Nanobody substitutions against a plasmid stabilization protein

The site on this plasmid stabilization protein, from the Nitrospinae/Tectomicrobia group, poses a mixed chemical problem. Its strands expose hydrophobic side chains and backbone hydrogen-bonding groups, while the surrounding helices and loops carry charges. A binder has to cover the nonpolar surface while accommodating its polar neighbors. All structures here are models, and effects on binding are predicted by scoring them rather than measured.

Target: MIPVIFHQDAEAELKEAIAYYERQRAGLGISFQTEVEEAVQLIQQNPRRFPRHHEFGLRGYQTKRFPYTIFYLELDEAAWIVAVAHQRRRPGYWAHRISM

Starting nanobody: EVQLQASGGGLVQAGGSLRLSCAASGRTSNIKIMAWFRQAPGKEREFVTAIYLPDGLASYTDSVKGRFTISRDNAKNTVYLEMNSLKPEDTAVYYCATFRLTYGIVSLRPDSFDYWGQGTQVTVSS

In silico complex, binder last:
């Protein structure tokens, strides 16, 4: 398993989404958190598991029950979570968080 | 242990530039992330930028995008922060920081960082 690093803004997005869903219905935020945690575990096991997004070059996992995509980079012996992005937000709004 | 030596702060006019350095020494195994934080008077220490040393991949907080550039020289165990188009709100004590990357999930919050350099003051006058 490799380490996973959350960009500070990606962590904030995750916490905000959990809080939002918990306000909609008790337990819903926990369901969202659980799906994200399971996806992160899959990334830790194989950082190349999920496909690259053509426009931005990062890999993305689309949540099954929620309208979010987890964007990350596979690095040499690590994975970097760049965004926990609501699918209705402007594509690539998080691109400035990384530099090539 | 790891020791970090930060330098390069100073007084500069708005629109000016500065270059900070952070040199790491000691036991640098599994040191793969170097970050800069800053703390303005009366505020909490906040994330500015970080670099993943093996790949050179960098990330930035929104307020410094396009103005600040982090880079590394792995042969010298040193990272640099080039600060351009400085604004009065960039005035702060700047700290470099690191931790030993192990297995698990890590955030880039101050409490995740075990080793800190001495701060270097950056003052931007209007």
């Amino acid at each position: 398993m490799i380490p996973v690093i959350f960009h500070q803004d990606a962590e904030a997005e995750l916490k905000e989404a959990i809080a939002y869903y918990e306000r909609q219905r008790a337990g819903l935020g926990i369901s969202f958190q659980t799906e994200v945690e399971e996806a992160v575990q899959l990334i830790q096991q194989n950082p190349r598991r999920f496909p690259r997004h053509h426009e931005f070059g990062l890999r993305g996992y689309q949540t099954k029950r929620f309208p979010y995509t987890i964007f990350y980079l596979e690095l040499d012996e690590a994975a970097w979570i760049v965004a926990v992005a609501h699918q209705r937000r402007r594509p690539g709004y998080w691109a400035h968080r990384i530099s090539m | 242990e790891v020791q970090l030596q930060a330098s390069g702060g100073g007084l500069v006019q708005a629109g000016g530039s500065l270059r900070l350095s952070c040199a790491a020494s000691g036991r640098t195994s599994n040191i793969k992330i170097m970050a800069w934080f800053r703390q303005a008077p009366g505020k909490e220490r906040e994330f500015v930028t970080a670099i993943y040393l093996p790949d050179g991949l960098a990330s930035y907080t929104d307020s410094v995008k396009g103005r600040f550039t982090i880079s590394r020289d792995n042969a010298k165990n040193t990272v640099y922060l080039e600060m351009n188009s400085l604004k009065p709100e960039d005035t702060a004590v700047y700290y470099c920081a690191t931790f030993r990357l192990t297995y698990g999930i890590v955030s880039l919050r101050p409490d995740s960082f075990d080793y800190w350099g001495q701060g270097t003051q950056v003052t931007v006058s209007s």

Numbering is sequential along each chain and follows no antibody scheme. Initially, the nanobody's CDR3 pairs its backbone with target V4 and F6, while CDR2 covers target L73, L75 and W80. Every substitution is in the nanobody, and each mutant is built on and compared with the current lead, the best design so far.

S107F, in CDR3, is predicted to boost binding greatly. Serine only grazes target F6 and E11, whereas phenylalanine packs against both, probably burying surface that was poorly covered. Nearby, binder V106 gains contact with target I5 and binder R109 with target E11, although some contacts elsewhere lapse. This mutant becomes the current lead.

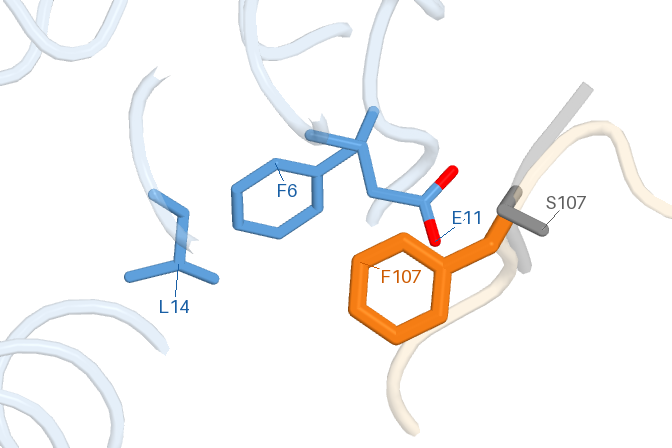
S107F beside target F6, E11 and L14, with the old side chain gray, the new one orange and target residues blue. In every panel, a dashed line is a polar contact in that particular model; a bond that most other predictions lack is treated as absent in the text.

With I33L/Y103G, predicted affinity increases. In CDR1, leucine rests on target I5 and W80 just as isoleucine does. In CDR3, tyrosine's packing against target M1 gives way to glycine's faint contact with target M1, I2, P3 and Q44. Removing the ring may let the loop settle, but this mutant cannot separate the two effects. Both substitutions are kept.

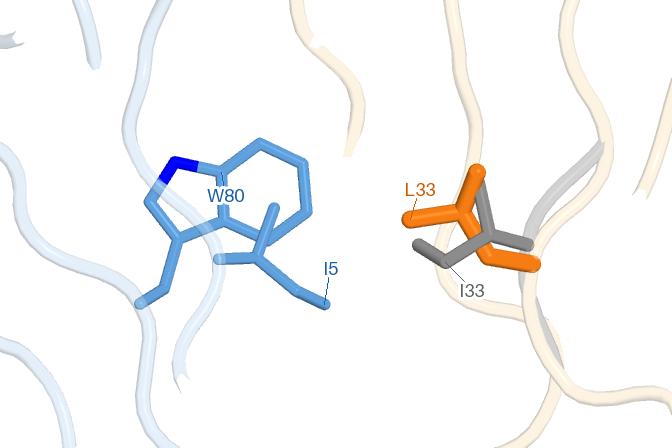
I33L with target I5 and W80.

Y52D/R109L makes predicted binding much weaker. In CDR2, Y52 spans target I5, L75, D76, A78 and W80 and hydrogen-bonds to the D76 backbone; aspartate retains only L75 and W80. In CDR3, leucine still touches target E11 but loses arginine's salt bridge to it. Either a charge on the hydrophobic patch or the missing ion pair could be costly, and the lead stands.

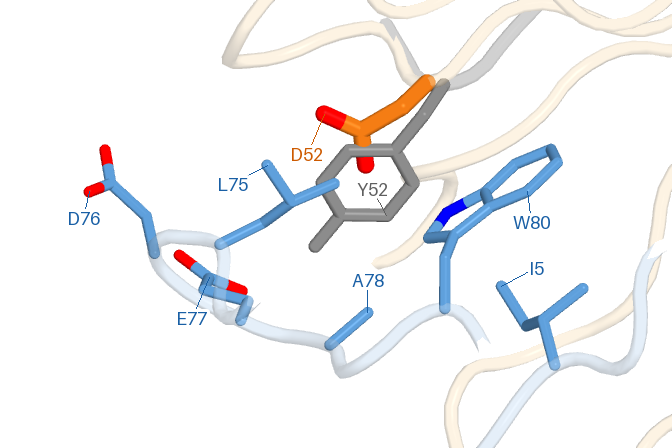
Y52D with target I5, L75, D76, A78 and W80.

The CDR3 substitution F99V is favored by the calculation. Neither side chain touches the target consistently, so any effect is presumably indirect, perhaps through loop shape. Binder G103 gains a backbone hydrogen bond to target Q44, and binder D55 packs on target D76, while binder V106 loses contact with target I5. F99V joins the lead.

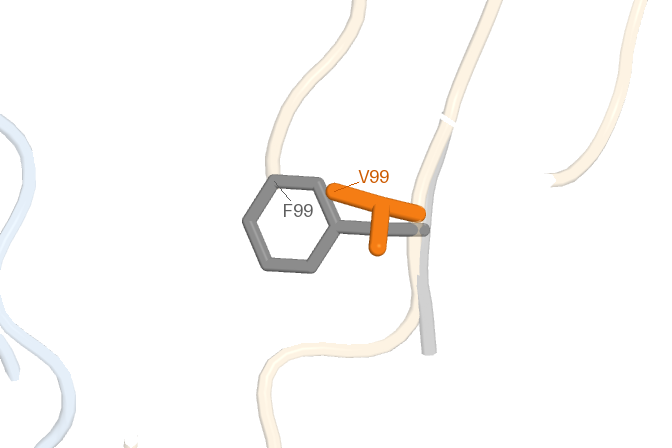
F99V, with no target residue close enough to draw.

For P54N/F107R, predicted binding is reduced. In CDR2, asparagine hydrogen-bonds to the side chain and backbone of target D76, which proline hardly reaches. Arginine at 107 forms a salt bridge with target E11 but gives up the packing on target F6. The new polar contacts may not repay the lost aromatic contact or proline's rigidity, and neither substitution is kept.

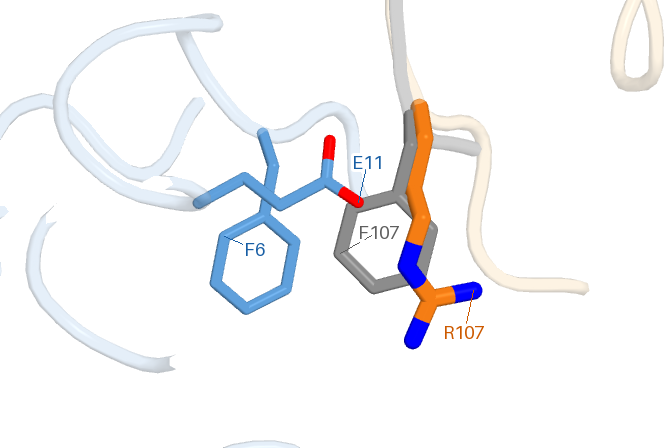
F107R with target F6 and E11.

A58V leaves predicted binding unchanged. This CDR2 position pairs with target S99 through the backbone, which either residue can do. Valine adds packing against S99 without evident benefit, so alanine stays.

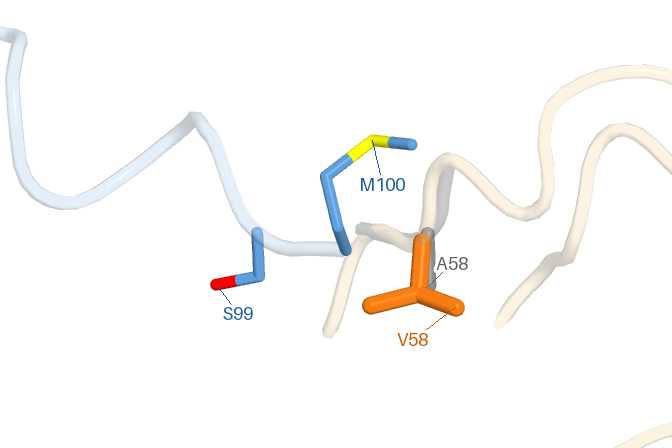
A58V with target S99 and M100.

Predicted affinity decreases with the reversion F107S. Serine hydrogen-bonds to target E11 but no longer packs on it or on target F6, and a new contact between binder L57 and target I98 does not compensate. This supports the view that covering F6 is worth more than a polar bond to E11. Phenylalanine remains.

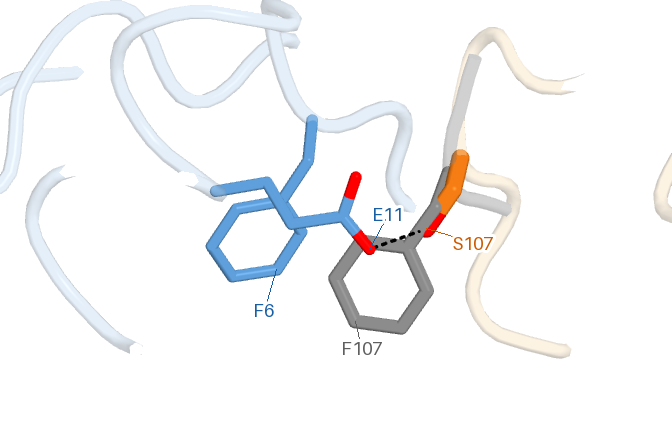
F107S with target F6 and E11.

The calculation is indifferent to L57P in CDR2. Proline keeps leucine's contacts with target L73, L75, W80 and M100 and adds I98. Binder Y52 shifts its hydrogen bond from the backbone of target D76 to that of E77, and binder D55 loses some contacts. The hydrophobic patch stays covered, which may explain the tolerance. The lead keeps leucine.

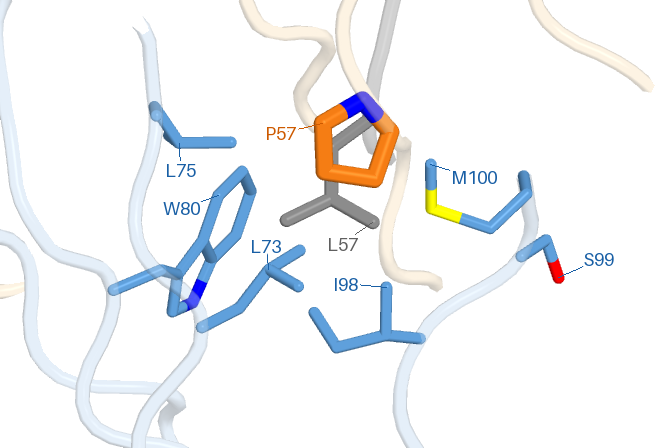
L57P with target L73, L75, W80, I98 and M100.

K32D/G104Q has no clear effect on predicted affinity. Reversing the charge in CDR1 removes the salt bridge to target E77, while glutamine in CDR3 preserves glycine's backbone pairing with target V4. Unless the effects cancel, that salt bridge contributes little. The pair is not carried forward.

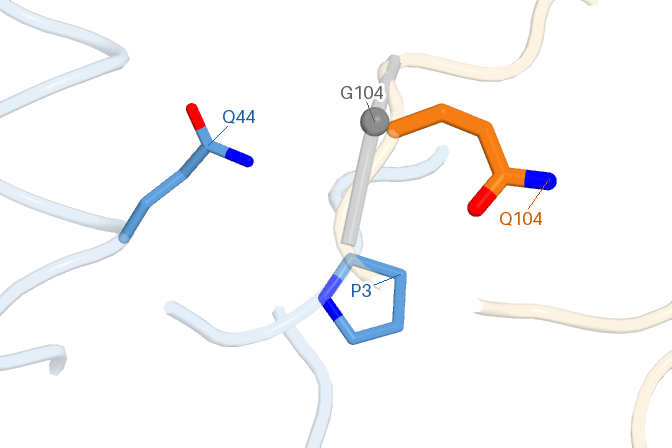
G104Q with target P3 and Q44.

L108T, in CDR3, is strongly disfavored by the calculation. Leucine packs on target I5, whereas threonine instead hydrogen-bonds to the backbone of target F6 and Q8. Binder L57 also loses contact with target W80, and binder S59 loses its hydrogen bond to target Q8. A shorter, polar side chain seems to disturb packing beyond its own position, and leucine stays.

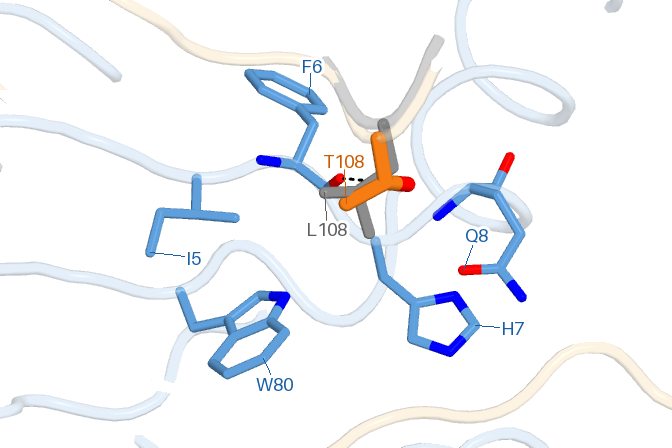
L108T with target I5, F6, Q8 and W80.

With I105V in CDR3, predicted binding is about the same. The shorter valine still packs on target F6 but no longer reaches target V40, suggesting that the V40 contact is dispensable. The lead retains isoleucine.

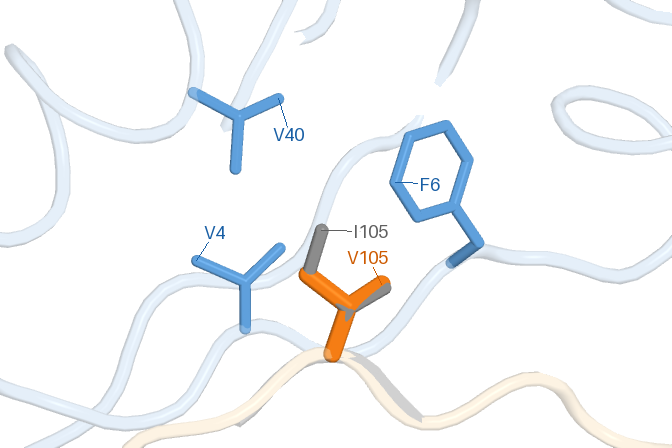
I105V with target V4, F6 and V40.

D114T neither raises nor lowers predicted affinity appreciably. This CDR3 position makes no lasting target contact with either residue, consistent with its charge mattering little. Aspartate stays.

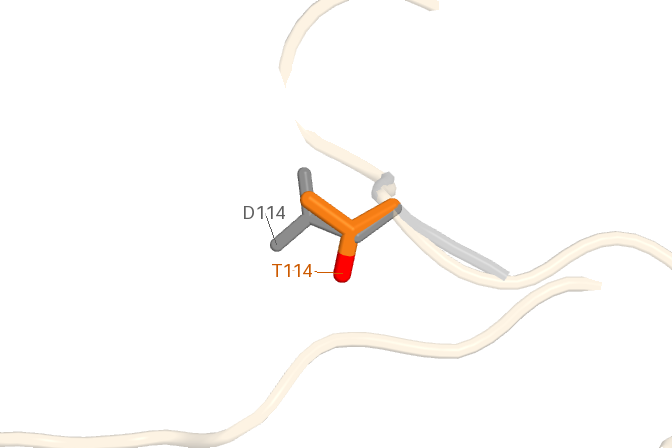
D114T, with no target residue near enough to show.

Predicted binding holds steady with V106L. The CDR3 backbone still pairs with target V4 and F6, and leucine adds packing on target I5. That side chain is already covered by other binder residues, which may be why the addition brings no gain. It is not adopted.

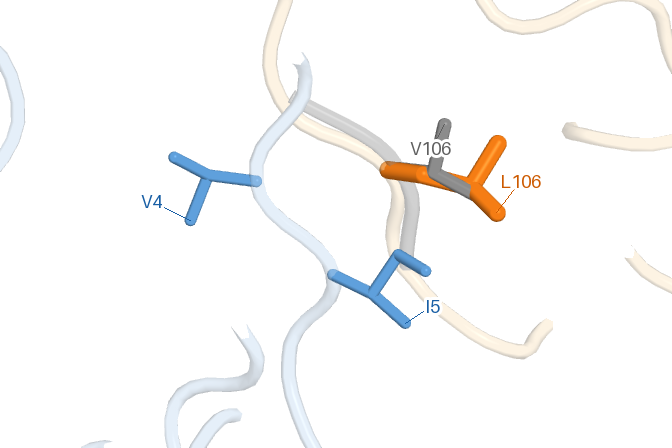
V106L with target V4 and I5.

A58T/F107S is predicted to diminish binding. Threonine keeps the backbone pairing with target S99 and adds a hydrogen bond to that backbone. Serine again trades packing on target F6 and E11 for a hydrogen bond to E11, and binder L108 loses contact with target I5. Since F107S alone is also disfavored, it is the likely cause. The lead is unaltered.

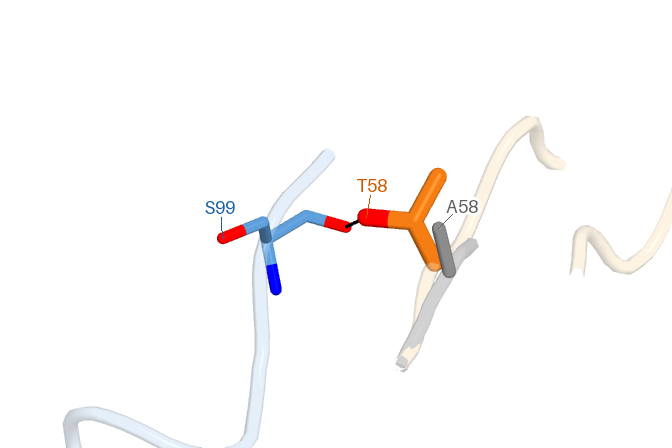
A58T with target S99.

A58T alone leaves predicted affinity essentially where it is. The added hydrogen bond to the target S99 backbone appears again, perhaps only replacing one with water. This further implicates F107S in the preceding loss, and alanine is retained.

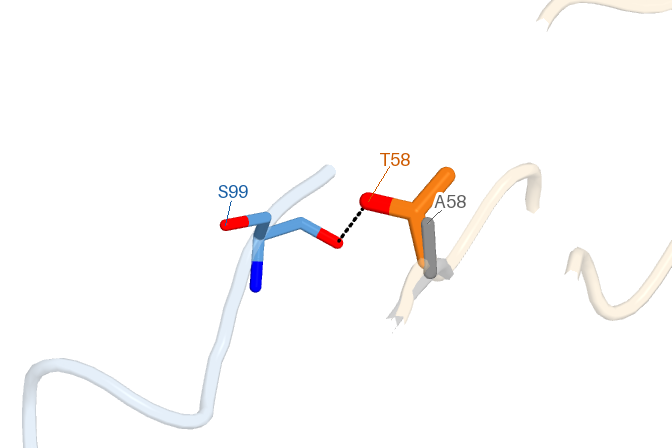
A58T as a single substitution, with target S99.

For G103T, predicted binding is unchanged. Threonine keeps the backbone hydrogen bond to target Q44 and packs on target M1. Glycine's flexibility therefore seems unnecessary here, but the lead keeps it.

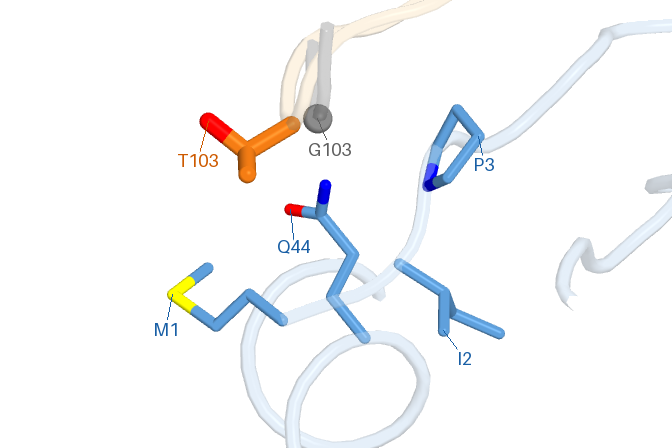
G103T with target M1, I2, P3 and Q44.

L33I/A58T is neither favored nor disfavored by the calculation. Isoleucine covers target I5 and W80 as leucine does, and threonine repeats its bonds to target S99. Because A58T alone is neutral, the two isomers at 33 look interchangeable, which points indirectly to Y103G as the source of the earlier gain from I33L/Y103G. The lead stands.

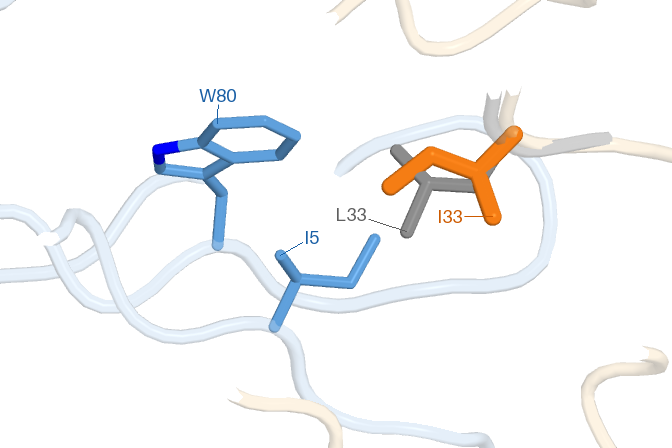
L33I with target I5 and W80.

With L33K, predicted affinity decreases sharply. Leucine packs on target I5 and W80, but the lysine mutant yields no reliable binding arrangement, so its contacts cannot be described. Burying a charge against these hydrophobic residues is a plausible cause, and the substitution is dropped.

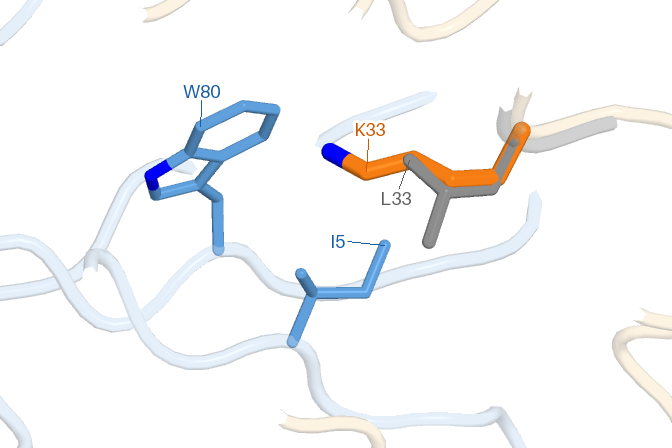
L33K with target I5 and W80.

The best design overall carries I33L/F99V/Y103G/S107F. Its predicted binding is far stronger than that of the starting nanobody, and its interface is modelled with confidence.

Final nanobody: EVQLQASGGGLVQAGGSLRLSCAASGRTSNIKLMAWFRQAPGKEREFVTAIYLPDGLASYTDSVKGRFTISRDNAKNTVYLEMNSLKPEDTAVYYCATVRLTGGIVFLRPDSFDYWGQGTQVTVSS

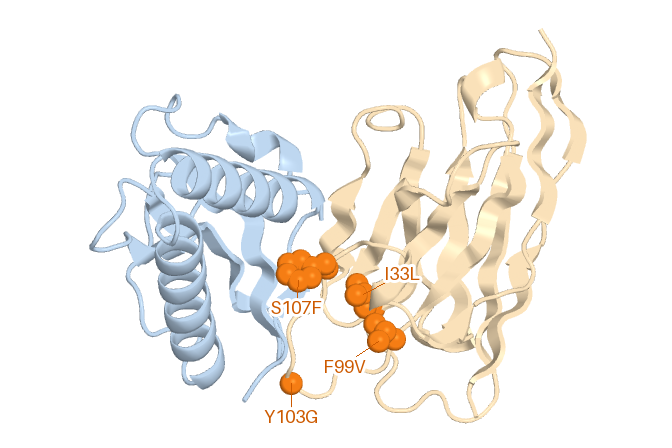
The final complex, with the target pale blue, the binder pale orange and side chains that differ from the start shown as orange spheres.

The predictions favor a binder that pairs its backbone with target V4, F6 and S99 and covers the hydrophobic surface nearby. That means an aromatic side chain at binder 107 against target F6, leucine at 108 against target I5, and leucine or isoleucine at 33 against target I5 and W80. Binder Y52, over target L75 and W80, and binder R109, paired with target E11, are worth keeping, although they are only tested together. Nonpolar residues suit binder 57 and 105, with some latitude in shape. Valine is preferred to phenylalanine at binder 99, and glycine or threonine serves at 103.

The main thing to avoid is trading hydrophobic packing for polar or charged groups at binder 33, 107 or 108, even where a hydrogen bond or salt bridge results. Extra contacts from binder 58 or 106 bring no predicted gain.